# Substitutions in a minibinder against ribosomal RNA small subunit methyltransferase G

The target was ribosomal RNA small subunit methyltransferase G from Rhizorhabdus wittichii.

Target sequence: MSMTEQEARAWIEGRVPRGTMAGLEKLVAMILDEMPRQNLIAASTAESIWTRHIVDSAQLVPMVGKGGPLRWIDLGSGAGFPGMVVALMLPELRMTLVESRRKRIDFLRFMAESLGIADRVTVAGQRLEMLESSPHDVISARAFAPLDRLLPLAHRFSHDATLWLLPKGRSAASELEAVTTSWQGDFRVVPSMTDPEAAIIVASQVQPRGKGQKGRR

Starting minibinder: MKKIKITSEKGLKEFLRENLIYLNLGGNPENLKRFLEKYFDKDTAKKIKEKIIKADPKYEPYLR

Here is the predicted structure of the unmutated complex.
């Protein structure tokens, strides 16, 4: 049974301050208004944006432990999911949104300014491969790359305590299987609230295999 | 597709915590049942279901 739009809105409204809810409503409005000019989200999901995009992003926040300011990098943010939603929900957070497509970059910056969060949301308008390495406490990526391509590209943005939060479709288990010979760490697959066919890969202590240990095949 | 097996008590405890977060957020317990059976071997799925039910018995009708 999947969450309705009304249930999704109620779910978030019950979990965030009113100012954050107003920001999320403004984010939704800006995305829908931009859709005639660029395909920010799949058009088939526009009428279910609260479920398929907002709650799909917001469900990551409870997975982050309590603490002070976090440095979070969101890879291939596209329309700003999950990164923009997370930044609205976590006001102490320093968010970096990585995107390489010009119209996406411009729109993400416009949204961050319009929402009044541009001082703590940076749009890194570069291909990921060209971005300078910097450690982050959380790495997220939705629909960016399969895990076996994502880990080599993104590991240089992690440190020993980094939490990886990676929404996946039906392929989560096969993607994990594909990396176990080359990568070590604590990898878990958890259910998604928005789609019974989806899963979230949650990972920590991710390192290339063979760093001080023998690999096995 | 190989199913996941969790053999350590630490791993089971962490996974239990994550499943309880999902349920506490309003996640559908029948979807959780199908998720566990889809991705995990029978022993791991059984252990996690038993631990969830022990933590909150109201989930038993959905997870059995």
């Amino acid at each position: 049974m999947s969450m309705t739009e009304q249930e999704a809105r109620a779910w978030i409204e019950g979990r965030v301050p009113r100012g954050t809810m107003a920001g999320l409503e403004k984010l939704v409005a800006m995305i829908l208004d931009e859709m005639p000019r660029q395909n920010l989200i799949a058009a088939s999901t526009a009428e279910s944006i609260w479920t398929r995009h907002i709650v799909d992003s917001a469900q990551l926040v409870p997975m982050v432990g309590k603490g002070g300011p976090l440095r979070w990098i969101d890879l291939g943010s596209g329309a700003g999911f999950p990164g923009m939603v997370v930044a609205l929900m976590l006001p102490e957070l320093r968010m970096t949104l990585v995107e390489s497509r010009r119209k996406r970059i411009d729109f993400l910056r416009f949204m961050a300014e319009s929402l009044g969060i541009a001082d703590r949301v940076t749009v890194a308008g570069q291909r990921l491969e060209m971005l300078e390495s910097s450690p982050h406490d959380v790495i997220s990526a939705r629909a960016f790359a399969p895990l076996d391509r994502l880990l080599p590209l993104a590991h240089r943005f992690s440190h020993d305590a980094t939490l990886w939060l990676l929404p996946k479709g039906r392929s989560a288990a096969s993607e994990l299987e594909a990396v176990t010979t080359s990568w070590q760490g604590d990898f878990r697959v958890v259910p998604s609230m928005t789609d019974p066919e989806a899963a979230i890969i949650v990972a920590s202590q991710v390192q290339p295999r063979g760093k001080g240990q023998k690999g096995r095949r | 597709m190989k199913k996941i097996k969790i053999t350590s008590e630490k791993g089971l405890k962490e996974f239990l915590r994550e499943n309880l977060i999902y349920l506490n957020l309003g996640g559908n317990p029948e979807n959780l049942k199908r998720f566990l059976e889809k991705y995990f071997d029978k022993d791991t799925a059984k252990k996690i279901k038993e631990k969830i039910i022990k933590a909150d018995p109201k989930y038993e009708p959905y997870l059995r």

All structures and effects on binding described here are a prediction model's estimates, plausible perhaps, but never measured.

## Round 1: Asn28Ile/Phe35Thr/Lys38Arg

Asn28Ile/Phe35Thr/Lys38Arg scored far below the starting design, which remained the parent, meaning the best design so far. In the parent's second helix, Phe35 lay against target Val189, Val190, Pro191 and Ala199, and Lys38 formed a salt bridge with target Glu197. Binder Asn28, in a loop, only grazed target Met1. The variant could not be placed reliably on the target, so the loss could not be traced to any one substitution.

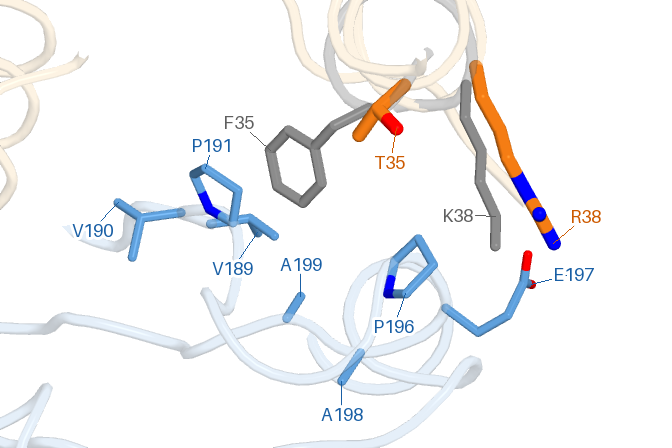
Phe35Thr/Lys38Arg overlaid on the parent's pose, with old side chains in gray, new ones in orange, and target residues, including Val189, Val190, Pro191 and Glu197, in blue. Dashes in these pictures mark polar contacts in a single prediction; the text goes by what most predictions agree on, which may be fewer bonds.

## Round 2: Asn31Arg/Phe40Tyr

The calculation strongly favored Asn31Arg/Phe40Tyr, and this variant became the parent. Binder Arg31 hydrogen-bonded to the backbone of target Met1, as the asparagine had. At binder loop position 40, phenylalanine had merely brushed target Val189, whereas tyrosine, which adds a hydroxyl to the ring, hydrogen-bonded to its backbone.

Binder Phe15 and Ile21 also gained packing against target Arg188 and Pro62, respectively, while binder Lys38 lost its salt bridge. The new bond to a target strand was a plausible source of the gain, although neither substitution was tested alone.

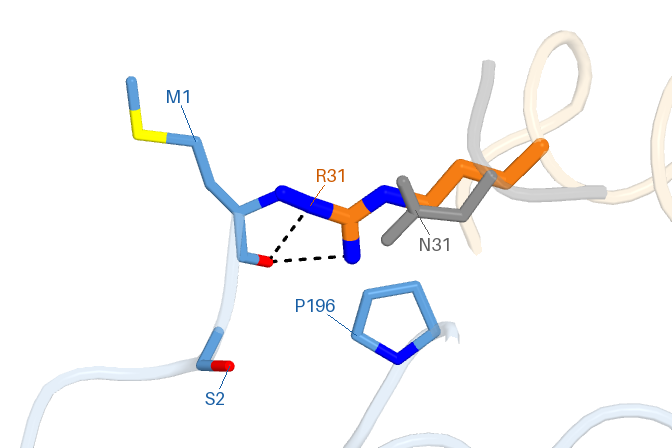
Asn31Arg with target Met1, Ser2 and Pro196.

## Round 3: Glu14Gln/Leu25Ile

Glu14Gln/Leu25Ile had a large negative predicted effect and was dropped. In the parent's first helix, Glu14 formed a salt bridge with target Arg188, despite lying near the like charge of target Asp186. Binder Leu25 packed against target Trp11, Pro62 and Met193 and made backbone hydrogen bonds to target Trp11 and Arg15. In the variant, the binder shifted and neither new residue held a steady contact. Either the lost charge or isoleucine's branching close to the backbone may have unseated the helix.

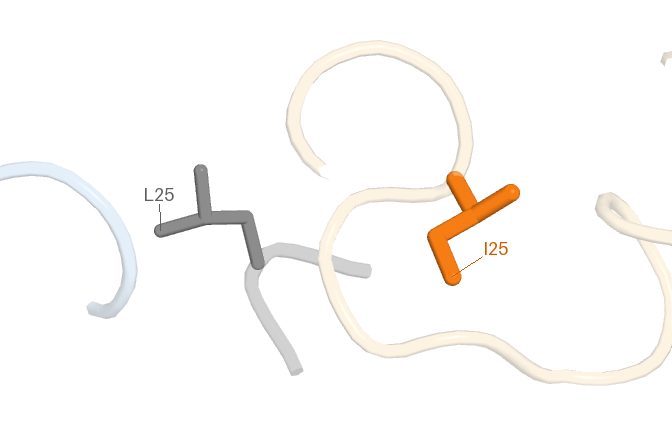
Leu25Ile, with the parent overlaid on the new pose and no target residue near enough to draw.

## Round 4: Met1Trp/Arg17Phe/Glu18Ile

Met1Trp/Arg17Phe/Glu18Ile greatly underperformed the parent in silico. Binder Arg17 had hydrogen-bonded to the backbone of target Pro62, and binder Glu18 had lain against target Arg188, Val190 and Val202, pairing with the arginine's charge. The pose changed so that binder Phe17 met target Arg188 and Val190, leaving binder Ile18 without a stable partner. Binder residue 1 moved from target Ala173 to Leu176 and Glu177. The new phenyl ring may have competed for the surface that position 18 had occupied.

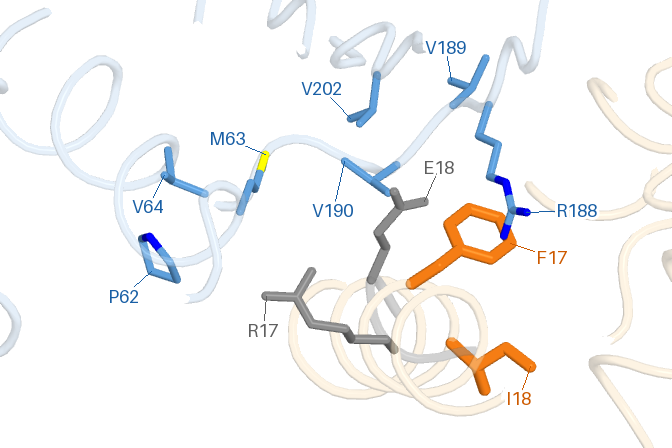
Arg17Phe/Glu18Ile with target Pro62, Met63, Arg188, Val190 and Val202.

## Round 5: Gly11Lys

Gly11Lys scored about level with the parent and was not kept. The glycine, in the binder's first helix, had no persistent target contact, while lysine reached target Asp186 and formed a salt bridge. Such pairs often yield little at a protein surface, where water competes for both charges.

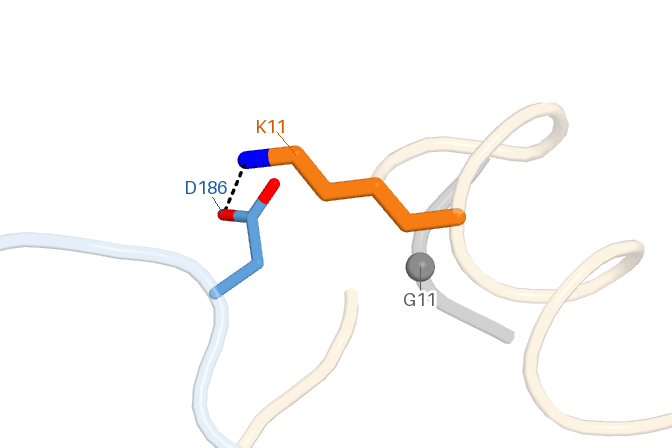
Gly11Lys with target Asp186.

## Round 6: Lys2Gln

The predicted effect of Lys2Gln was neutral, and the parent stayed. Both side chains at this binder loop position only skimmed target Glu177, suggesting that the positive charge contributed little.

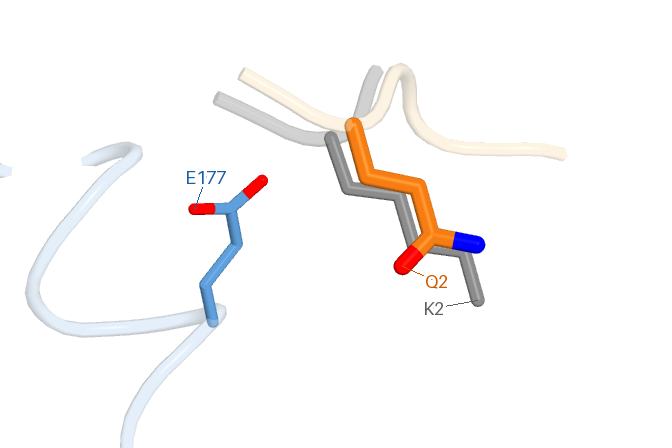
Lys2Gln with target Glu177.

## Round 7: Glu18Leu

Glu18Leu outperformed the parent in silico and was carried forward. Leucine gave up the salt bridge to target Arg188 but preserved packing against target Arg188, Val190 and Val202, and extended it to target Met63. The gain came even though binder Ile4 and Phe15 lost contact with target Val189 and Val190, respectively.

Valines, methionine and the aliphatic stem of arginine make a largely nonpolar patch. Covering it with leucine probably cost less than stripping water from a carboxylate, even one with a charged partner.

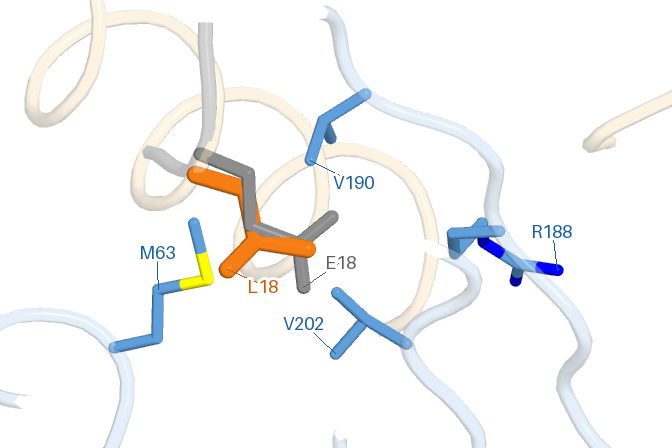
Glu18Leu with target Met63, Arg188, Val190 and Val202.

## Round 8: Ile6Tyr/Leu25Trp

By the score, Ile6Tyr/Leu25Trp was inferior to the new parent. Binder Tyr6, in a loop, stayed against target Arg188 and added a hydrogen bond to the backbone of target Phe187. Binder Trp25 rested on target Trp11, Arg15 and Pro62, but lacked leucine's packing with target Gln59 and Met193 and its backbone bond to target Arg15. The indole may have fitted this site less well, though its effect was not isolated.

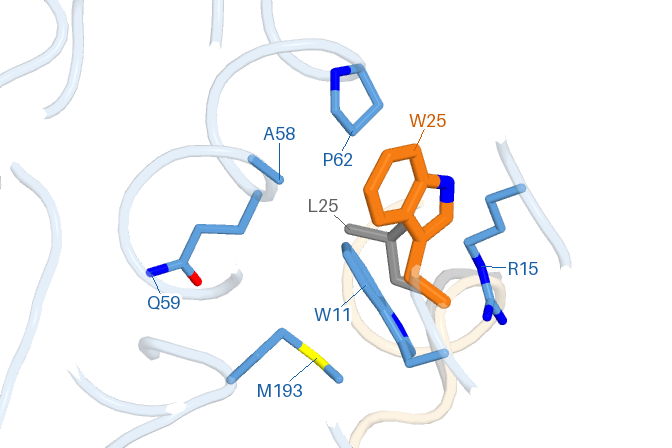
Leu25Trp with target Trp11, Arg15, Gln59, Pro62 and Met193.

## Round 9: Gly11Lys

Gly11Lys, now on the parent carrying Leu18, was neither favored nor disfavored by the calculation. The lysine lay against target Asp186 without a salt bridge, and binder Ile6 lost its packing with target Arg188. These changes may have offset each other, and the parent kept its glycine.

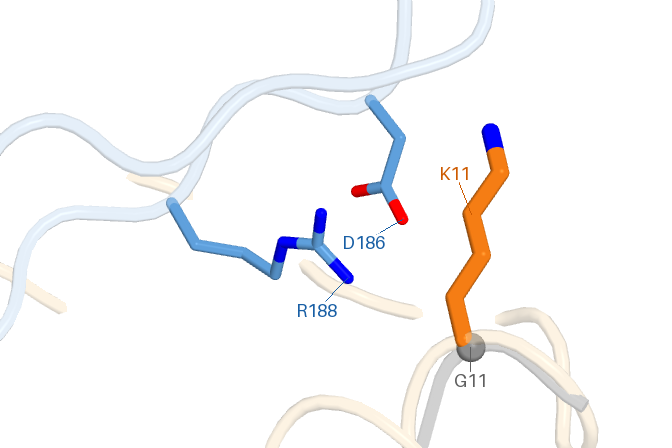
Gly11Lys with target Asp186 and Arg188.

## Round 10: Tyr22Asn/Arg31Pro

Tyr22Asn/Arg31Pro was heavily disfavored by the calculation. Tyr22, in the binder's first helix, had covered target Pro191 and Met193, and asparagine replaced that packing with a hydrogen bond to the proline's backbone. Binder Arg31 had by now bonded to the backbone of target Ser192, Asp195, Pro196 and Ala198, whereas binder Pro31 retained only the packing against target Pro196.

Binder Leu25 and Leu32 lost contacts too, and a new salt bridge from binder Arg34 to target Glu197 did not make up the difference. Removing the ring and putting proline in a helix were both plausible causes.

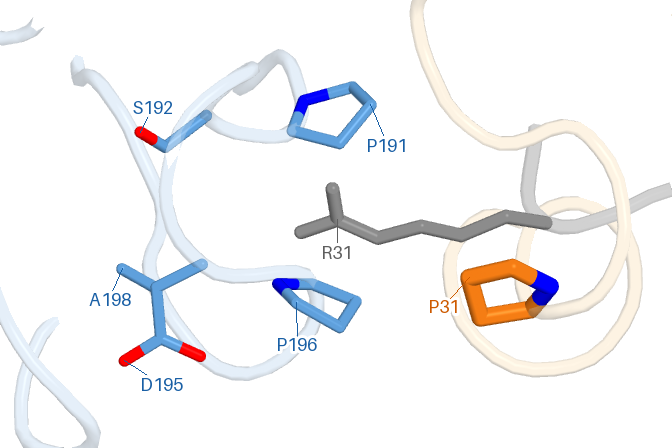
Arg31Pro with target Pro191, Ser192, Asp195, Pro196 and Ala198.

## Round 11: Ile6Met/Tyr22Trp/Tyr40Arg

Ile6Met/Tyr22Trp/Tyr40Arg scored far below the parent. Binder Met6 still touched target Arg188, and binder Trp22 kept the packing with target Pro191 and Met193 while adding a bond to the proline's backbone. Binder Arg40 exchanged tyrosine's bond to the backbone of target Val189 for a salt bridge with target Glu177. That exchange may have been costly, but binder Met1, Leu25 and Arg31 also lost contacts, and the bulkier tryptophan could not be excluded as a cause.

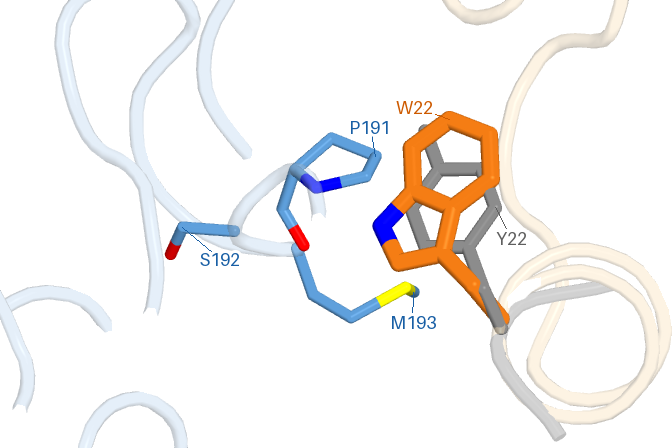
Tyr22Trp with target Pro191, Ser192 and Met193.

## Round 12: Ile6Leu/Leu25Ile/Leu32Phe

For Ile6Leu/Leu25Ile/Leu32Phe, the predicted effect was negative. Binder Ile25 held on to target Trp11 and Met193 but lost target Gln59, Pro62 and the backbone bond to Arg15. Binder positions 6 and 18 no longer packed against target Arg188, while binder Phe32 met target Pro191 as leucine had. Together with round 3, this hinted that isoleucine's shape suited position 25 poorly, although other substitutions accompanied it both times.

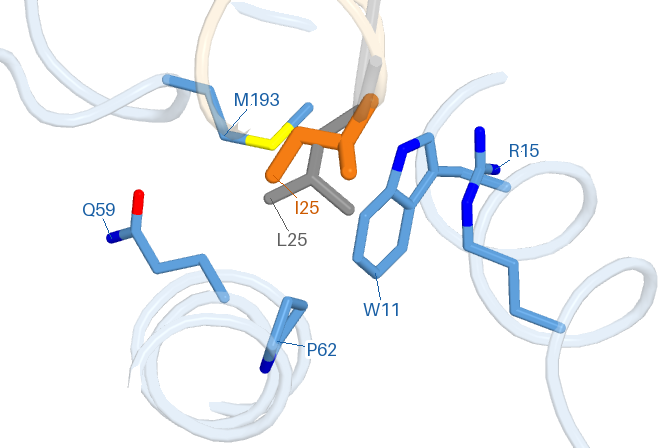
Leu25Ile with target Trp11, Arg15, Gln59, Pro62 and Met193.

## Round 13: Arg31Asp

Arg31Asp roughly matched the parent in silico and was not adopted. Aspartate lost all of arginine's hydrogen bonds to the target backbone and only grazed target Pro196, while binder Ile4 regained contact with target Val189. Since even a charge reversal was tolerated, those bonds probably added little, and their loss was an unlikely explanation for round 10.

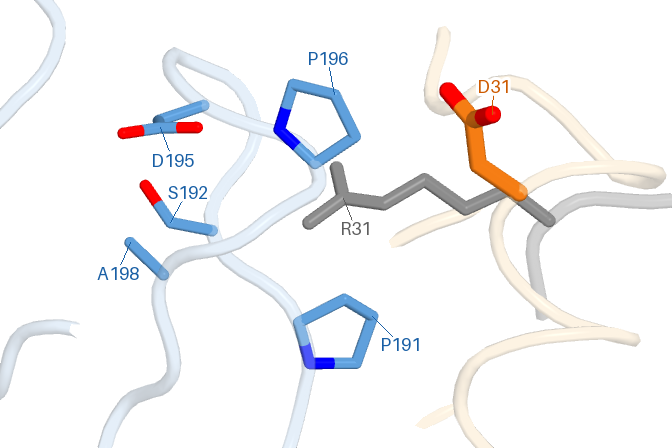
Arg31Asp with target Pro191, Ser192, Asp195, Pro196 and Ala198.

## Round 14: Leu25Tyr/Arg31Asp/Tyr39Trp

Leu25Tyr/Arg31Asp/Tyr39Trp was about equal by the score, so the parent stood. Binder Tyr25 traded packing with target Gln59 and Met193 for target Arg15, but kept the backbone bonds to target Trp11 and Arg15. Trp39, in the binder's second helix, added target Ala172 to existing contacts with Ala173 and Val189, and binder Asp31 again lacked arginine's hydrogen bonds.

Unlike isoleucine and tryptophan, tyrosine at position 25 preserved the bond to target Arg15. This might explain why it was tolerated, although compensation by binder Trp39 was also possible.

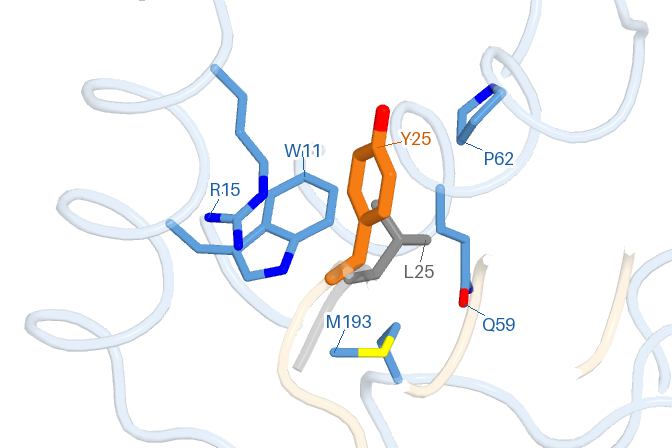
Leu25Tyr with target Trp11, Arg15, Gln59, Pro62 and Met193.

## Round 15: Gly11Lys/Phe15Leu/Phe35Thr

Gly11Lys/Phe15Leu/Phe35Thr scored above the parent and replaced it. Binder Lys11 formed a salt bridge with target Asp186. Binder Leu15 only brushed target Arg188, Val189 and Val190, where phenylalanine had packed against the arginine. Binder Thr35 still covered target Val189, Val190 and Pro191 but no longer reached Ala199.

Binder Glu14, Arg31 and Tyr39 gained packing with target Arg188, Pro191 and Ala172, respectively, so the smaller side chains may have let the helices settle more snugly. Gly11Lys alone had been neutral, which pointed to the other substitutions or to the combination. Phe35Thr had also been part of round 1, a reminder that a group's outcome need not apply to each member.

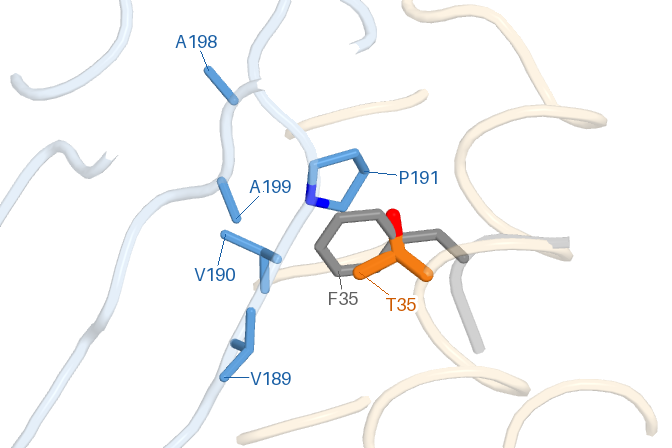
Phe35Thr with target Val189, Val190, Pro191, Ala198 and Ala199.

## Round 16: Arg31Asn

Arg31Asn, a return to the starting residue, had no appreciable predicted effect, and the parent kept arginine. Asparagine stayed against target Pro196 but lost the packing with target Pro191 and the bond to the backbone of target Ser192. This tolerance indirectly supported binder Tyr40 as the more useful change in round 2, though the surrounding sequence now differed.

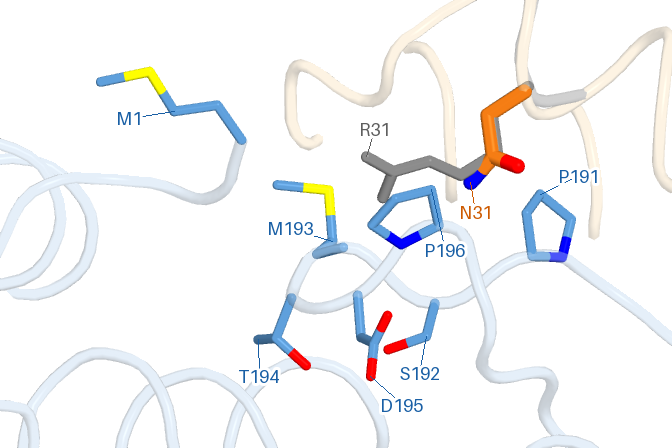
Arg31Asn with target Met1 and the stretch from Pro191 to Pro196.

## Round 17: Lys38Thr

Lys38Thr scored on a par with the parent and was not retained. Neither side chain made a lasting target contact. The lysine's salt bridge to target Glu197 had disappeared in round 2, so there was apparently little left to lose.

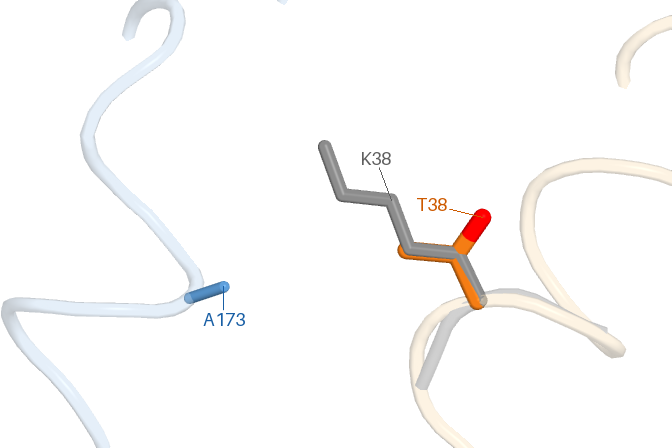
Lys38Thr with target Ala173.

## Round 18: Glu14Ala/Leu18Phe/Leu25Asp

Glu14Ala/Leu18Phe/Leu25Asp was far inferior to the parent by the score. No reliable pose emerged, leaving only the parent's contacts as a guide. Alanine shortened a side chain that had lain against target Arg188, phenylalanine may have crowded the patch around target Val190 and Val202, and aspartate put a charge where leucine had met target Trp11, Pro62 and Met193. Any of these could have contributed.

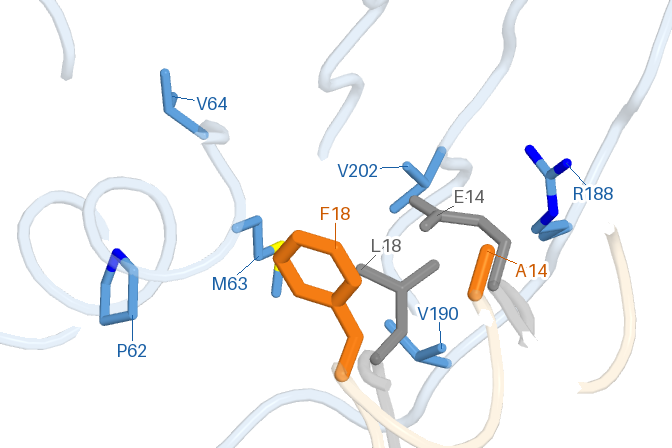
Glu14Ala/Leu18Phe overlaid on the parent's pose, with target Pro62, Met63, Arg188, Val190 and Val202.

## The final design

The best design was the variant from round 15. It carried Gly11Lys/Phe15Leu/Glu18Leu/Asn31Arg/Phe35Thr/Phe40Tyr, scored far above the starting design and had a confidently predicted interface.

Final sequence: MKKIKITSEKKLKELLRLNLIYLNLGGNPERLKRTLEKYYDKDTAKKIKEKIIKADPKYEPYLR

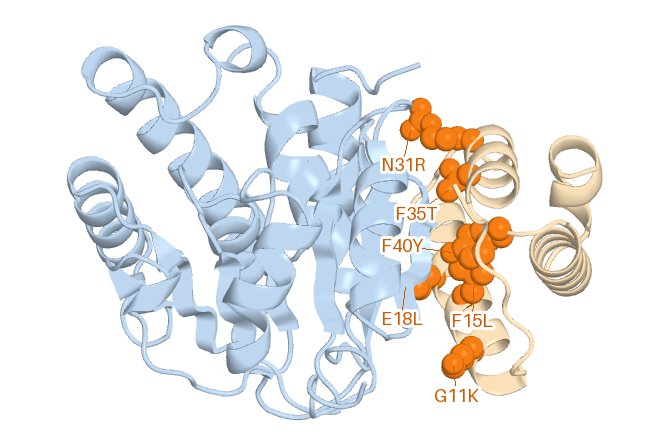
The final complex, with the target in pale blue, the binder in pale orange and side chains that differ from the start as orange spheres.

## What the predictions favored against this target

The predictions favored mostly nonpolar coverage of the target from Arg188 to Met193 and of the neighboring helices. The clearest preference was at binder position 18, where leucine outperformed glutamate against target Met63, Arg188, Val190 and Val202.

Grouped substitutions suggested the other needs: leucine at binder position 25 beside target Trp11 and Pro62, tyrosine at 22 over target Pro191 and Met193, and tyrosine at 40 to bond with the backbone of target Val189. An aromatic residue at binder position 39 covered target Ala173 and Val189, and binder Glu14 lay against target Arg188. The smaller binder residues Leu15 and Thr35 were favored in combination with Lys11.

Disfavored designs carried isoleucine, tryptophan or aspartate at binder position 25, proline at 31, phenylalanine at 17 or 18, or replacements for binder Glu14, Tyr22 or Tyr40. These looked best avoided, though none was tested alone. Binder positions 2, 31 and 38 tolerated the polar replacements tried singly. Overall, extra salt bridges and hydrogen bonds did not reliably improve predicted binding, and the predictions favored side chains whose size and shape suited the target's nonpolar surface.